An antibody Fv against accessory gene regulator A

The surface covered by this antibody Fv is a patch of loops and neighbouring helices on accessory gene regulator A from Lactobacillus, where many acidic side chains lie among tyrosines and asparagines. None of the binders described here has been made or tested; both the structures and the effects on binding are computed.

Target sequence: MKYTVIICDDDLAQASILALKLGIAAMMQPDEVKLEIGTIAQNADKVLNYLHDHPLDGGIYFLDIELSDNQDDTNGVDLAEKIKQLDSRVQIVFVTAYNEYMELTYQRRIGSIDYINKNNPDLQQRLNETVRDAVDNLSKANFSKKMTLSYRLGRIIRNVNIYYISTTRAPHNA

Starting Fv: VH: EVKLVESGGGLVKPGGSLKLSCTASGITISKYGMSWVRQIPEKRLEWVASIFPTGRTNYPDSVKGRFTISRDNVRNILYLQMSSLRSEDTALYYCARRGKRDYWGQGTLVTVSS VL: DIVMTQAAFSNPVTLGTSASISCRSTKSLVDKDGVQELYWYLQKPGQSPQLLIYQASNRASGVPDRFSSSGSGTDFTLRISRVEAEDVGVYYCAQDLNGRMTFGGGTKLEIK

Modelled complex:
Amino acid sequence: MKYTVIICDDDLAQASILALKLGIAAMMQPDEVKLEIGTIAQNADKVLNYLHDHPLDGGIYFLDIELSDNQDDTNGVDLAEKIKQLDSRVQIVFVTAYNEYMELTYQRRIGSIDYINKNNPDLQQRLNETVRDAVDNLSKANFSKKMTLSYRLGRIIRNVNIYYISTTRAPHNA
Amino acid sequence: EVKLVESGGGLVKPGGSLKLSCTASGITISKYGMSWVRQIPEKRLEWVASIFPTGRTNYPDSVKGRFTISRDNVRNILYLQMSSLRSEDTALYYCARRGKRDYWGQGTLVTVSS
Amino acid sequence: DIVMTQAAFSNPVTLGTSASISCRSTKSLVDKDGVQELYWYLQKPGQSPQLLIYQASNRASGVPDRFSSSGSGTDFTLRISRVEAEDVGVYYCAQDLNGRMTFGGGTKLEIK
Repeated sequence: MKYTVIICDDDLAQASILALKLGIAAMMQPDEVKLEIGTIAQNADKVLNYLHDHPLDGGIYFLDIELSDNQDDTNGVDLAEKIKQLDSRVQIVFVTAYNEYMELTYQRRIGSIDYINKNNPDLQQRLNETVRDAVDNLSKANFSKKMTLSYRLGRIIRNVNIYYISTTRAPHNA
Repeated sequence: EVKLVESGGGLVKPGGSLKLSCTASGITISKYGMSWVRQIPEKRLEWVASIFPTGRTNYPDSVKGRFTISRDNVRNILYLQMSSLRSEDTALYYCARRGKRDYWGQGTLVTVSS
Repeated sequence: DIVMTQAAFSNPVTLGTSASISCRSTKSLVDKDGVQELYWYLQKPGQSPQLLIYQASNRASGVPDRFSSSGSGTDFTLRISRVEAEDVGVYYCAQDLNGRMTFGGGTKLEIK
């Protein structure tokens, strides 16, 4: 089964490193699973132009949030919203240097499958797990039905107000 | 290009109030973490307020309850409302964007003196 | 709060040689994701601060590769190879571990 991967990061060196790590993550999958890089985009407009020319139904998108050189100051969260309008089975992964946008992704109801700090020393392991999750989600016939809004959005909504604003999985006392 | 311009500094007596403004161009301030940072001349920098894209705010204990950060997203202006001012609040106040591409204004001077 | 400590002055340096600036925190700056929340700023004379290094080892956009940072946990060093006249200023380390940012007192770099 072939899955298309899109990378968006305005830093070409970082995007290339991510592509190499995703190649390793792909090798950790069963032999019948194949990942193909559709594009490595340096700005949001390149992603949107790619999707216009190559419509996807279940792409896996690795997005940095702080992007440069975009109309209307489009960041990666804005881009994720636009991608969702073009790809109904979208798998969004944020890979970024900053934790402060995690709360925003929940408020915007992006429904990303992971939010990874690109400077995490365990980045490769996190990518291995996230790729496995994305492929599992896409292989299921009723992904949108199994992803109940109340389960994910309820936890996201509840936790964003208390737990995820603090950037931990456990609640802070006080 | 991105430009941040602070204004509203001046001389004020202890216990007084002052509202600082930061006019931004080339950047949509509601999309980024924005902060106020102050500096006593030739002394340590001190963070005093942040506002995040969600609207959440944060303050150190030294100013909590006395300072309020806010923004006007239509006019693209960041504010710092300061009240119950003390002599130790005397500083140059910078408006800054948080992130890997930081931007700072030139600062506006606040002097709290009898 | 986490206290960041720097010496107020570095030894004056000759142009083209290397300089090192040390920073120490009272607490480990490794966050729950394993990321070191250590930052370096330069304030040139008469200017606002500018970011040099974020999250311990990453150069900010436009920062020359002669700037680098090393260290872990509580001890960090900014290194400047081939010091140039434009590098004169005050270097601040800062932490942002829990969103309650604190700065060191600054280290002034002087040219012989």

Numbering runs sequentially along each chain, and binder residues are marked heavy or light. Each variant is built from and compared with the reference, the best design so far, which initially is the starting Fv.

The first variant combines heavy K100N and light Y54W. Heavy Lys100, in CDR-H3, forms salt bridges with target Asp10 and Asp64, while the framework residue light Tyr54 grazes target Ala97, Tyr98 and Asn119. If these substitutions are applied, predicted binding goes down. The tryptophan rests on Ala97, and the asparagine stays against Tyr98 but loses both salt bridges, plausibly the larger cost.

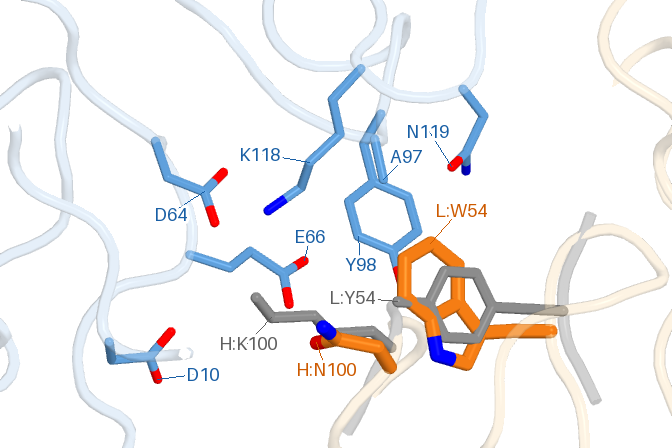
Heavy K100N and light Y54W near target Asp10, Asp64, Ala97 and Tyr98, with old side chains gray, new ones orange and target residues blue. The close-ups each come from a single predicted structure, whose polar contacts are dashed; only those that persist from model to model count as bonds in the text.

Heavy R56D replaces a CDR-H2 arginine paired with target Glu103. In the model, this is a large loss for binding. The aspartate hardly reaches Glu103, and the likely explanation is that an attraction has become a repulsion between two carboxylates.

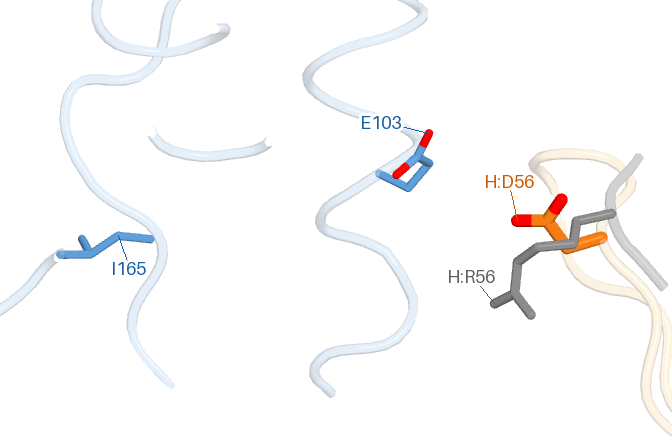
Heavy R56D beside target Glu103.

Light V35H comes with light N58L. Light Val35, in CDR-L1, lies against target Asn117 and Asn119, and light Asn58 skims the latter. Against the target, this variant is predicted to perform worse than the reference. Histidine keeps the valine's partners and leucine makes only glancing contacts, but light Asp33 loses its hydrogen bond to target Asn120. Either substitution may disturb the local fit.

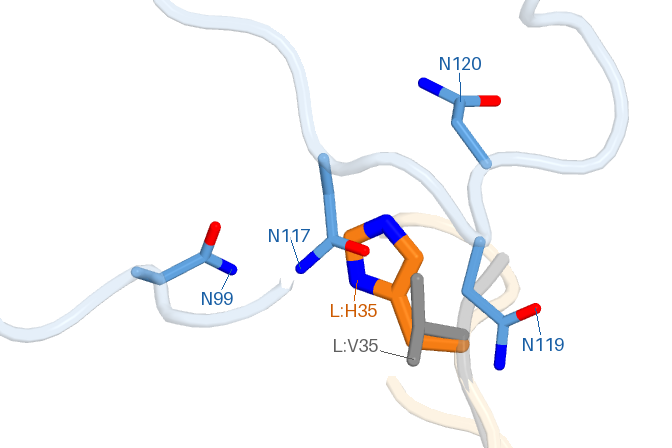
Light V35H near target Asn117, Asn119 and Asn120.

Light V30I and D96G alter CDR-L1 and CDR-L3 residues with no lasting target contact. The variant is predicted to bind more strongly, and it becomes the reference. Neither new residue engages the target, although heavy Arg98 now leans on target Tyr98 and heavy Lys100 loses a backbone hydrogen bond to it. The contacts do not explain the gain.

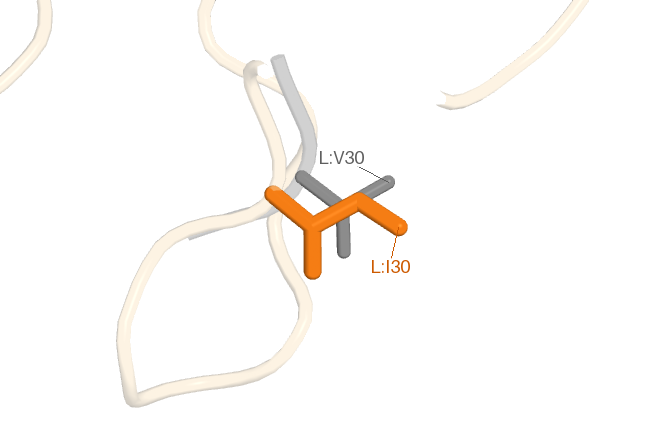
Light V30I, with no target residue close enough to be drawn.

Heavy T28N is paired with heavy F52Q. Heavy Thr28, in CDR-H1, touches target Asp73 and hydrogen-bonds to it through the backbone; heavy Phe52, in CDR-H2, lies against target Glu100. Together they leave predicted binding about as it was, and the reference stands. Glutamine keeps the Glu100 contact, while asparagine largely withdraws from Asp73. New contacts from heavy Lys31 and Thr54 may compensate.

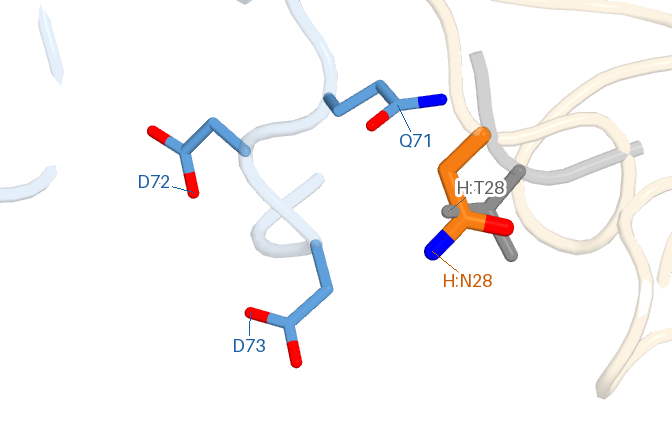
Heavy T28N near target Gln71, Asp72 and Asp73.

Heavy G33R and light Y54D replace a CDR-H1 glycine at the edge of target Glu100 and a tyrosine now resting on target Ala97. With both applied, predicted binding goes up, and both are carried forward. Heavy Arg33 takes over a salt bridge with Glu100 from heavy Arg98, and light Asp54 hydrogen-bonds to target Tyr98. Both pairings suit the local chemistry, but this variant cannot divide the credit.

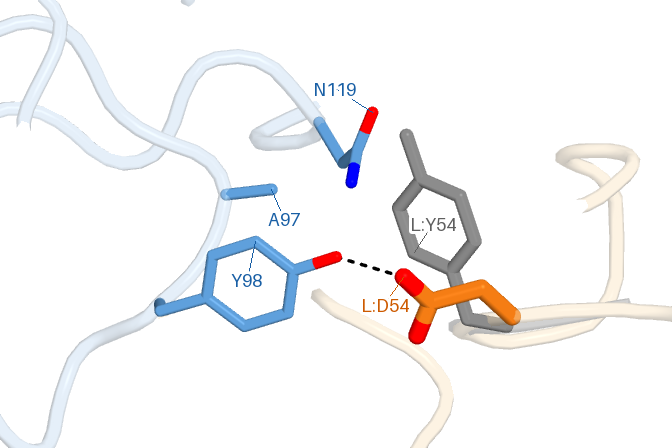
Light Y54D near target Ala97, Tyr98 and Asn119.

Heavy G99K accompanies light V35D. Heavy Gly99, in CDR-H3, brushes target Glu66 and Tyr98, and light Val35 still meets target Asn117 and Asn119. The computed result is a large loss for binding. The lysine bridges to target Glu100 and the aspartate hydrogen-bonds to Asn117, yet heavy Phe52, Pro53 and Thr54 each lose a contact. The new polar interactions seem to come at the expense of the fit of CDR-H2.

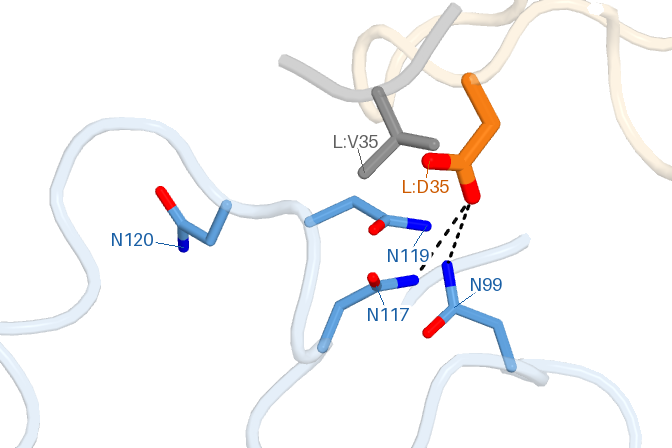
Light V35D near target Asn117 and Asn119.

Heavy Y32P replaces a CDR-H1 tyrosine that lies against target Asp73 and hydrogen-bonds to it. This variant is predicted to outperform the reference and takes its place. The proline only grazes target Tyr101, so direct contacts do not account for the result. Proline restricts the backbone and may hold the loop in a useful shape.

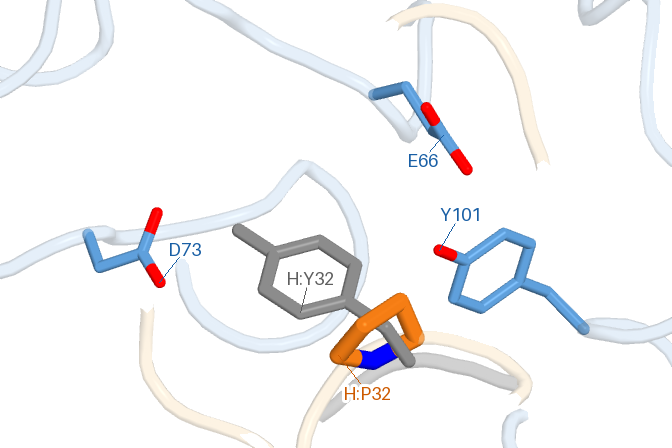
Heavy Y32P near target Glu66, Asp73 and Tyr101.

Heavy T28S is combined with the reversion light D54Y. The threonine rests on and hydrogen-bonds to target Asp73, and the aspartate hydrogen-bonds to target Tyr98. The variant is expected to bind less strongly than the reference. Serine keeps only a faint contact with Asp73, and the restored tyrosine skims target Ala97 and Asn119. Lost hydrogen bonds at either site could be responsible.

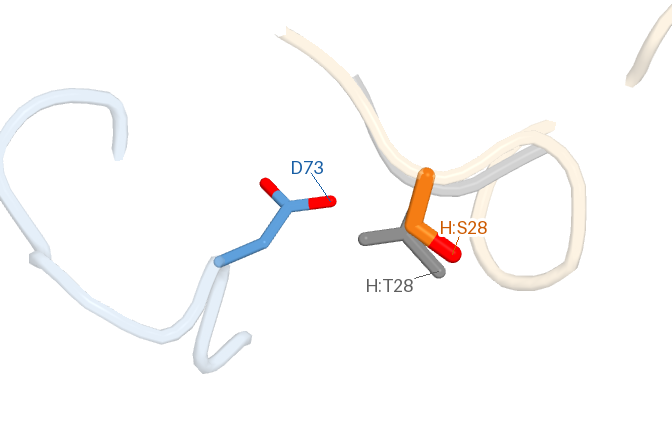
Heavy T28S beside target Asp73, with the old binder laid onto the new pose.

Heavy K31R and F52L change a CDR-H1 lysine that bridges to target Asp78 and bonds to the backbone of target Asp73, and the phenylalanine on target Glu100. Their joint effect is to reduce predicted binding. Arginine keeps the salt bridge but gives up Asp73 and approaches the like-charged target Arg108, while leucine makes no stable contact. Both changes could contribute.

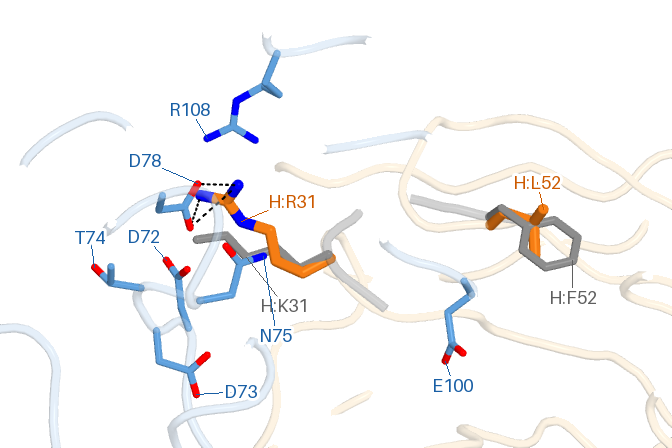
Heavy K31R and F52L near target Asp73, Asp78, Glu100 and Arg108.

Heavy T28S is next made alone, again replacing the threonine on target Asp73. Predicted binding stays roughly flat, and the threonine is retained. Here serine both touches and hydrogen-bonds to Asp73, suggesting that the methyl group is dispensable. By inference, the earlier loss with this substitution owes more to light D54Y, which supports the value of light Asp54.

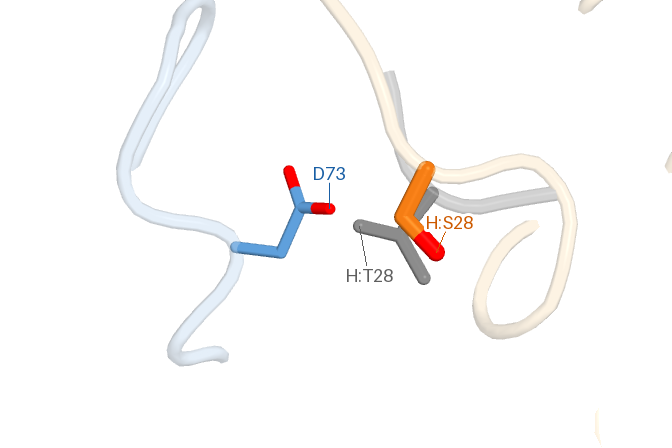
Heavy T28S beside target Asp73.

Heavy K31R returns with heavy P32H, replacing the lysine on target Asp73 and Asp78 and the proline near target Tyr101. The model counts this as a large loss for binding. Arginine again holds only Asp78, histidine hydrogen-bonds to Asp73, and heavy Thr28 no longer rests on that residue. Like tyrosine before it, histidine offers a bond that may matter less than the loop shape proline provides, though the arginine could share the cost.

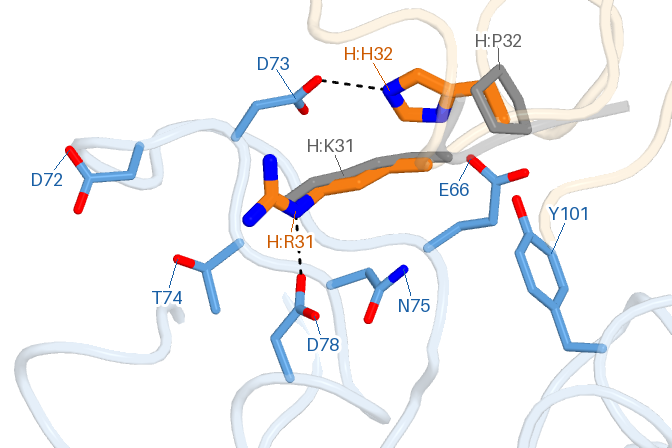
Heavy K31R and P32H near target Asp73, Asp78 and Tyr101.

Heavy G99W replaces the glycine that brushes target Glu66 and Tyr98. Against the target, the variant is predicted to perform far worse than the reference. Tryptophan contacts target Glu66, Ser68, Asn75 and Tyr101, but the pose shifts, heavy Thr28 loses contacts with target Asp73, and the bridge from heavy Arg97 to Glu66 breaks. Together with the lysine variant, this suggests that the position has no room for a large side chain.

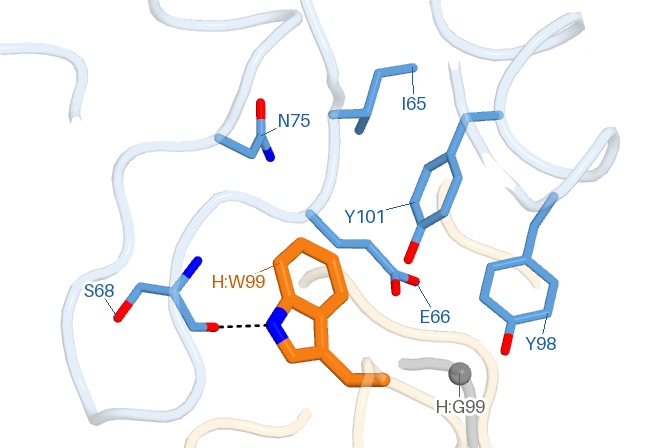
Heavy G99W among target Glu66, Ser68, Asn75, Tyr98 and Tyr101.

Heavy R98I and R101N exchange two CDR-H3 arginines, the first at the margin of target Glu66 and Glu100, the second against target Ser68. The variant is predicted to bind much less strongly. Isoleucine makes no lasting contact and asparagine scarcely reaches Glu66. Little direct contact is lost, so the cause may be the removal of two positive charges near an acidic surface, or a change in loop shape.

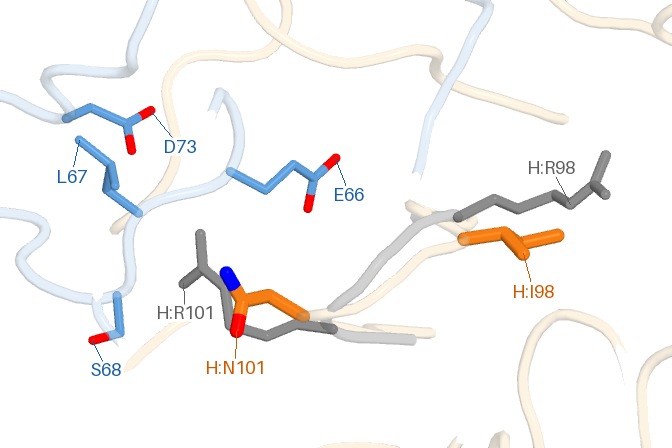
Heavy R98I and R101N near target Glu66, Ser68 and Asp73.

Heavy K100M and light G34F replace the lysine bridging target Asp10 and Asp64 and a CDR-L1 glycine close to target Pro121. The pair reduces computed binding. Phenylalanine settles on Pro121, and methionine keeps its contact with target Tyr98 but cannot form salt bridges. The parallel with the asparagine variant points to the missing charge, although neither substitution at this lysine is tested alone.

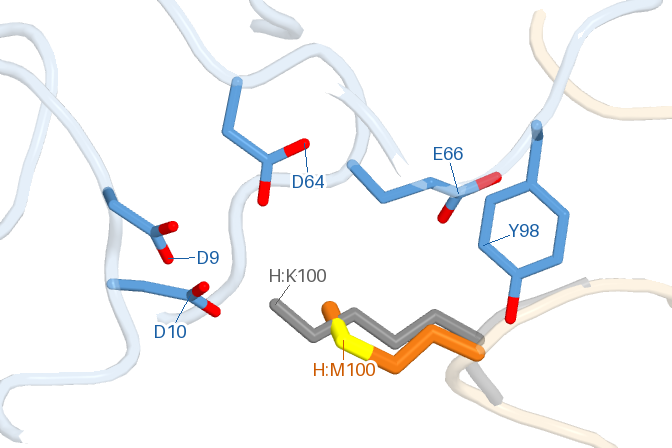
Heavy K100M near target Asp10, Asp64, Glu66 and Tyr98.

Light E37Y and M101E alter CDR-L1 and CDR-L3 residues that have no persistent target contact. When they are applied, predicted binding rises, and the variant becomes the reference. Tyrosine hydrogen-bonds to target Asn99, heavy Arg33 fits more closely against target Glu100, and the new glutamate stays clear of the target. The tyrosine's reach is a plausible cause, but its effect is not isolated.

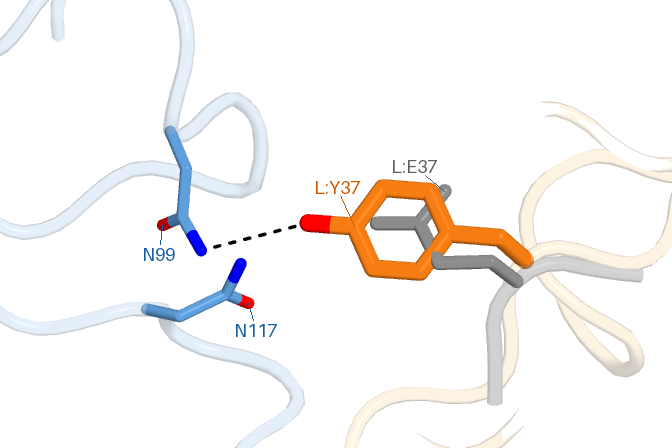
Light E37Y near target Asn99 and Asn117.

Heavy I27Y replaces a CDR-H1 isoleucine on the fringe of target Asp73. In the model, this makes little difference to binding, and it is not retained. Tyrosine remains just as peripheral, which probably explains the tolerance, although heavy Arg97 loses its salt bridge with target Glu66.

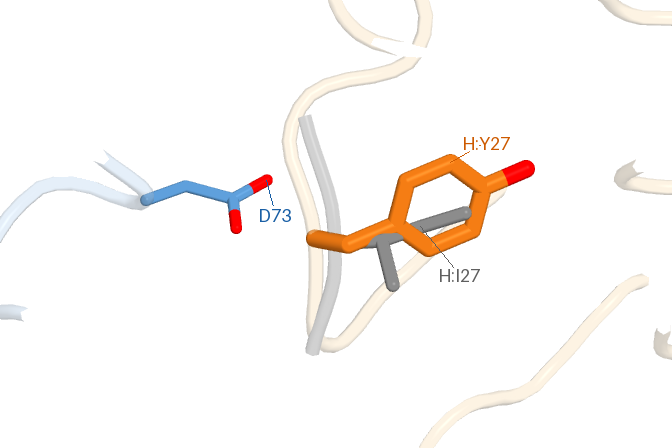
Heavy I27Y beside target Asp73.

The best design overall carries heavy Y32P and G33R with light V30I, E37Y, Y54D, D96G and M101E. It is predicted to bind far better than the starting Fv, and its interface is modelled with confidence.

Final Fv: VH: EVKLVESGGGLVKPGGSLKLSCTASGITISKPRMSWVRQIPEKRLEWVASIFPTGRTNYPDSVKGRFTISRDNVRNILYLQMSSLRSEDTALYYCARRGKRDYWGQGTLVTVSS VL: DIVMTQAAFSNPVTLGTSASISCRSTKSLIDKDGVQYLYWYLQKPGQSPQLLIDQASNRASGVPDRFSSSGSGTDFTLRISRVEAEDVGVYYCAQGLNGRETFGGGTKLEIK

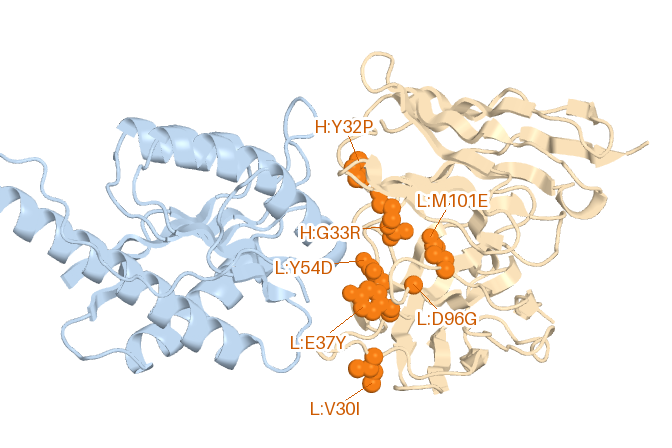
The whole final complex, with the target pale blue, the binder pale orange and side chains that differ from the start as orange spheres.

The predictions favor a heavy chain that meets the target's carboxylates with positive charge: Lys100 at target Asp10 and Asp64, Arg56 at Glu103, Arg33 at Glu100, Lys31 at Asp78 and Arg97 at Glu66. Of these, heavy Arg56 has the most direct support, while the Arg97 bridge can be lost with little predicted effect. Heavy Arg98 and Arg101 also appear worth keeping. Heavy Pro53 and Thr54 cover the target helix around Leu104, and either threonine or serine serves at heavy 28 beside target Asp73. On the light chain, the predictions favor hydrogen bonds from Asp54 to target Tyr98 and from Tyr37 to target Asn99, with a compact Val35 against target Asn117 and Asn119.

Loop shape seems to matter alongside charge, with proline preferred at heavy 32 and glycine at heavy 99. The changes to avoid are an acidic residue facing target Glu103 and bulk at heavy 99 and, on the weaker evidence of paired substitutions, a neutral residue at heavy 100, arginine at heavy 31, and histidine or aspartate at light 35. New contacts are favored only when they leave the surrounding interface seated.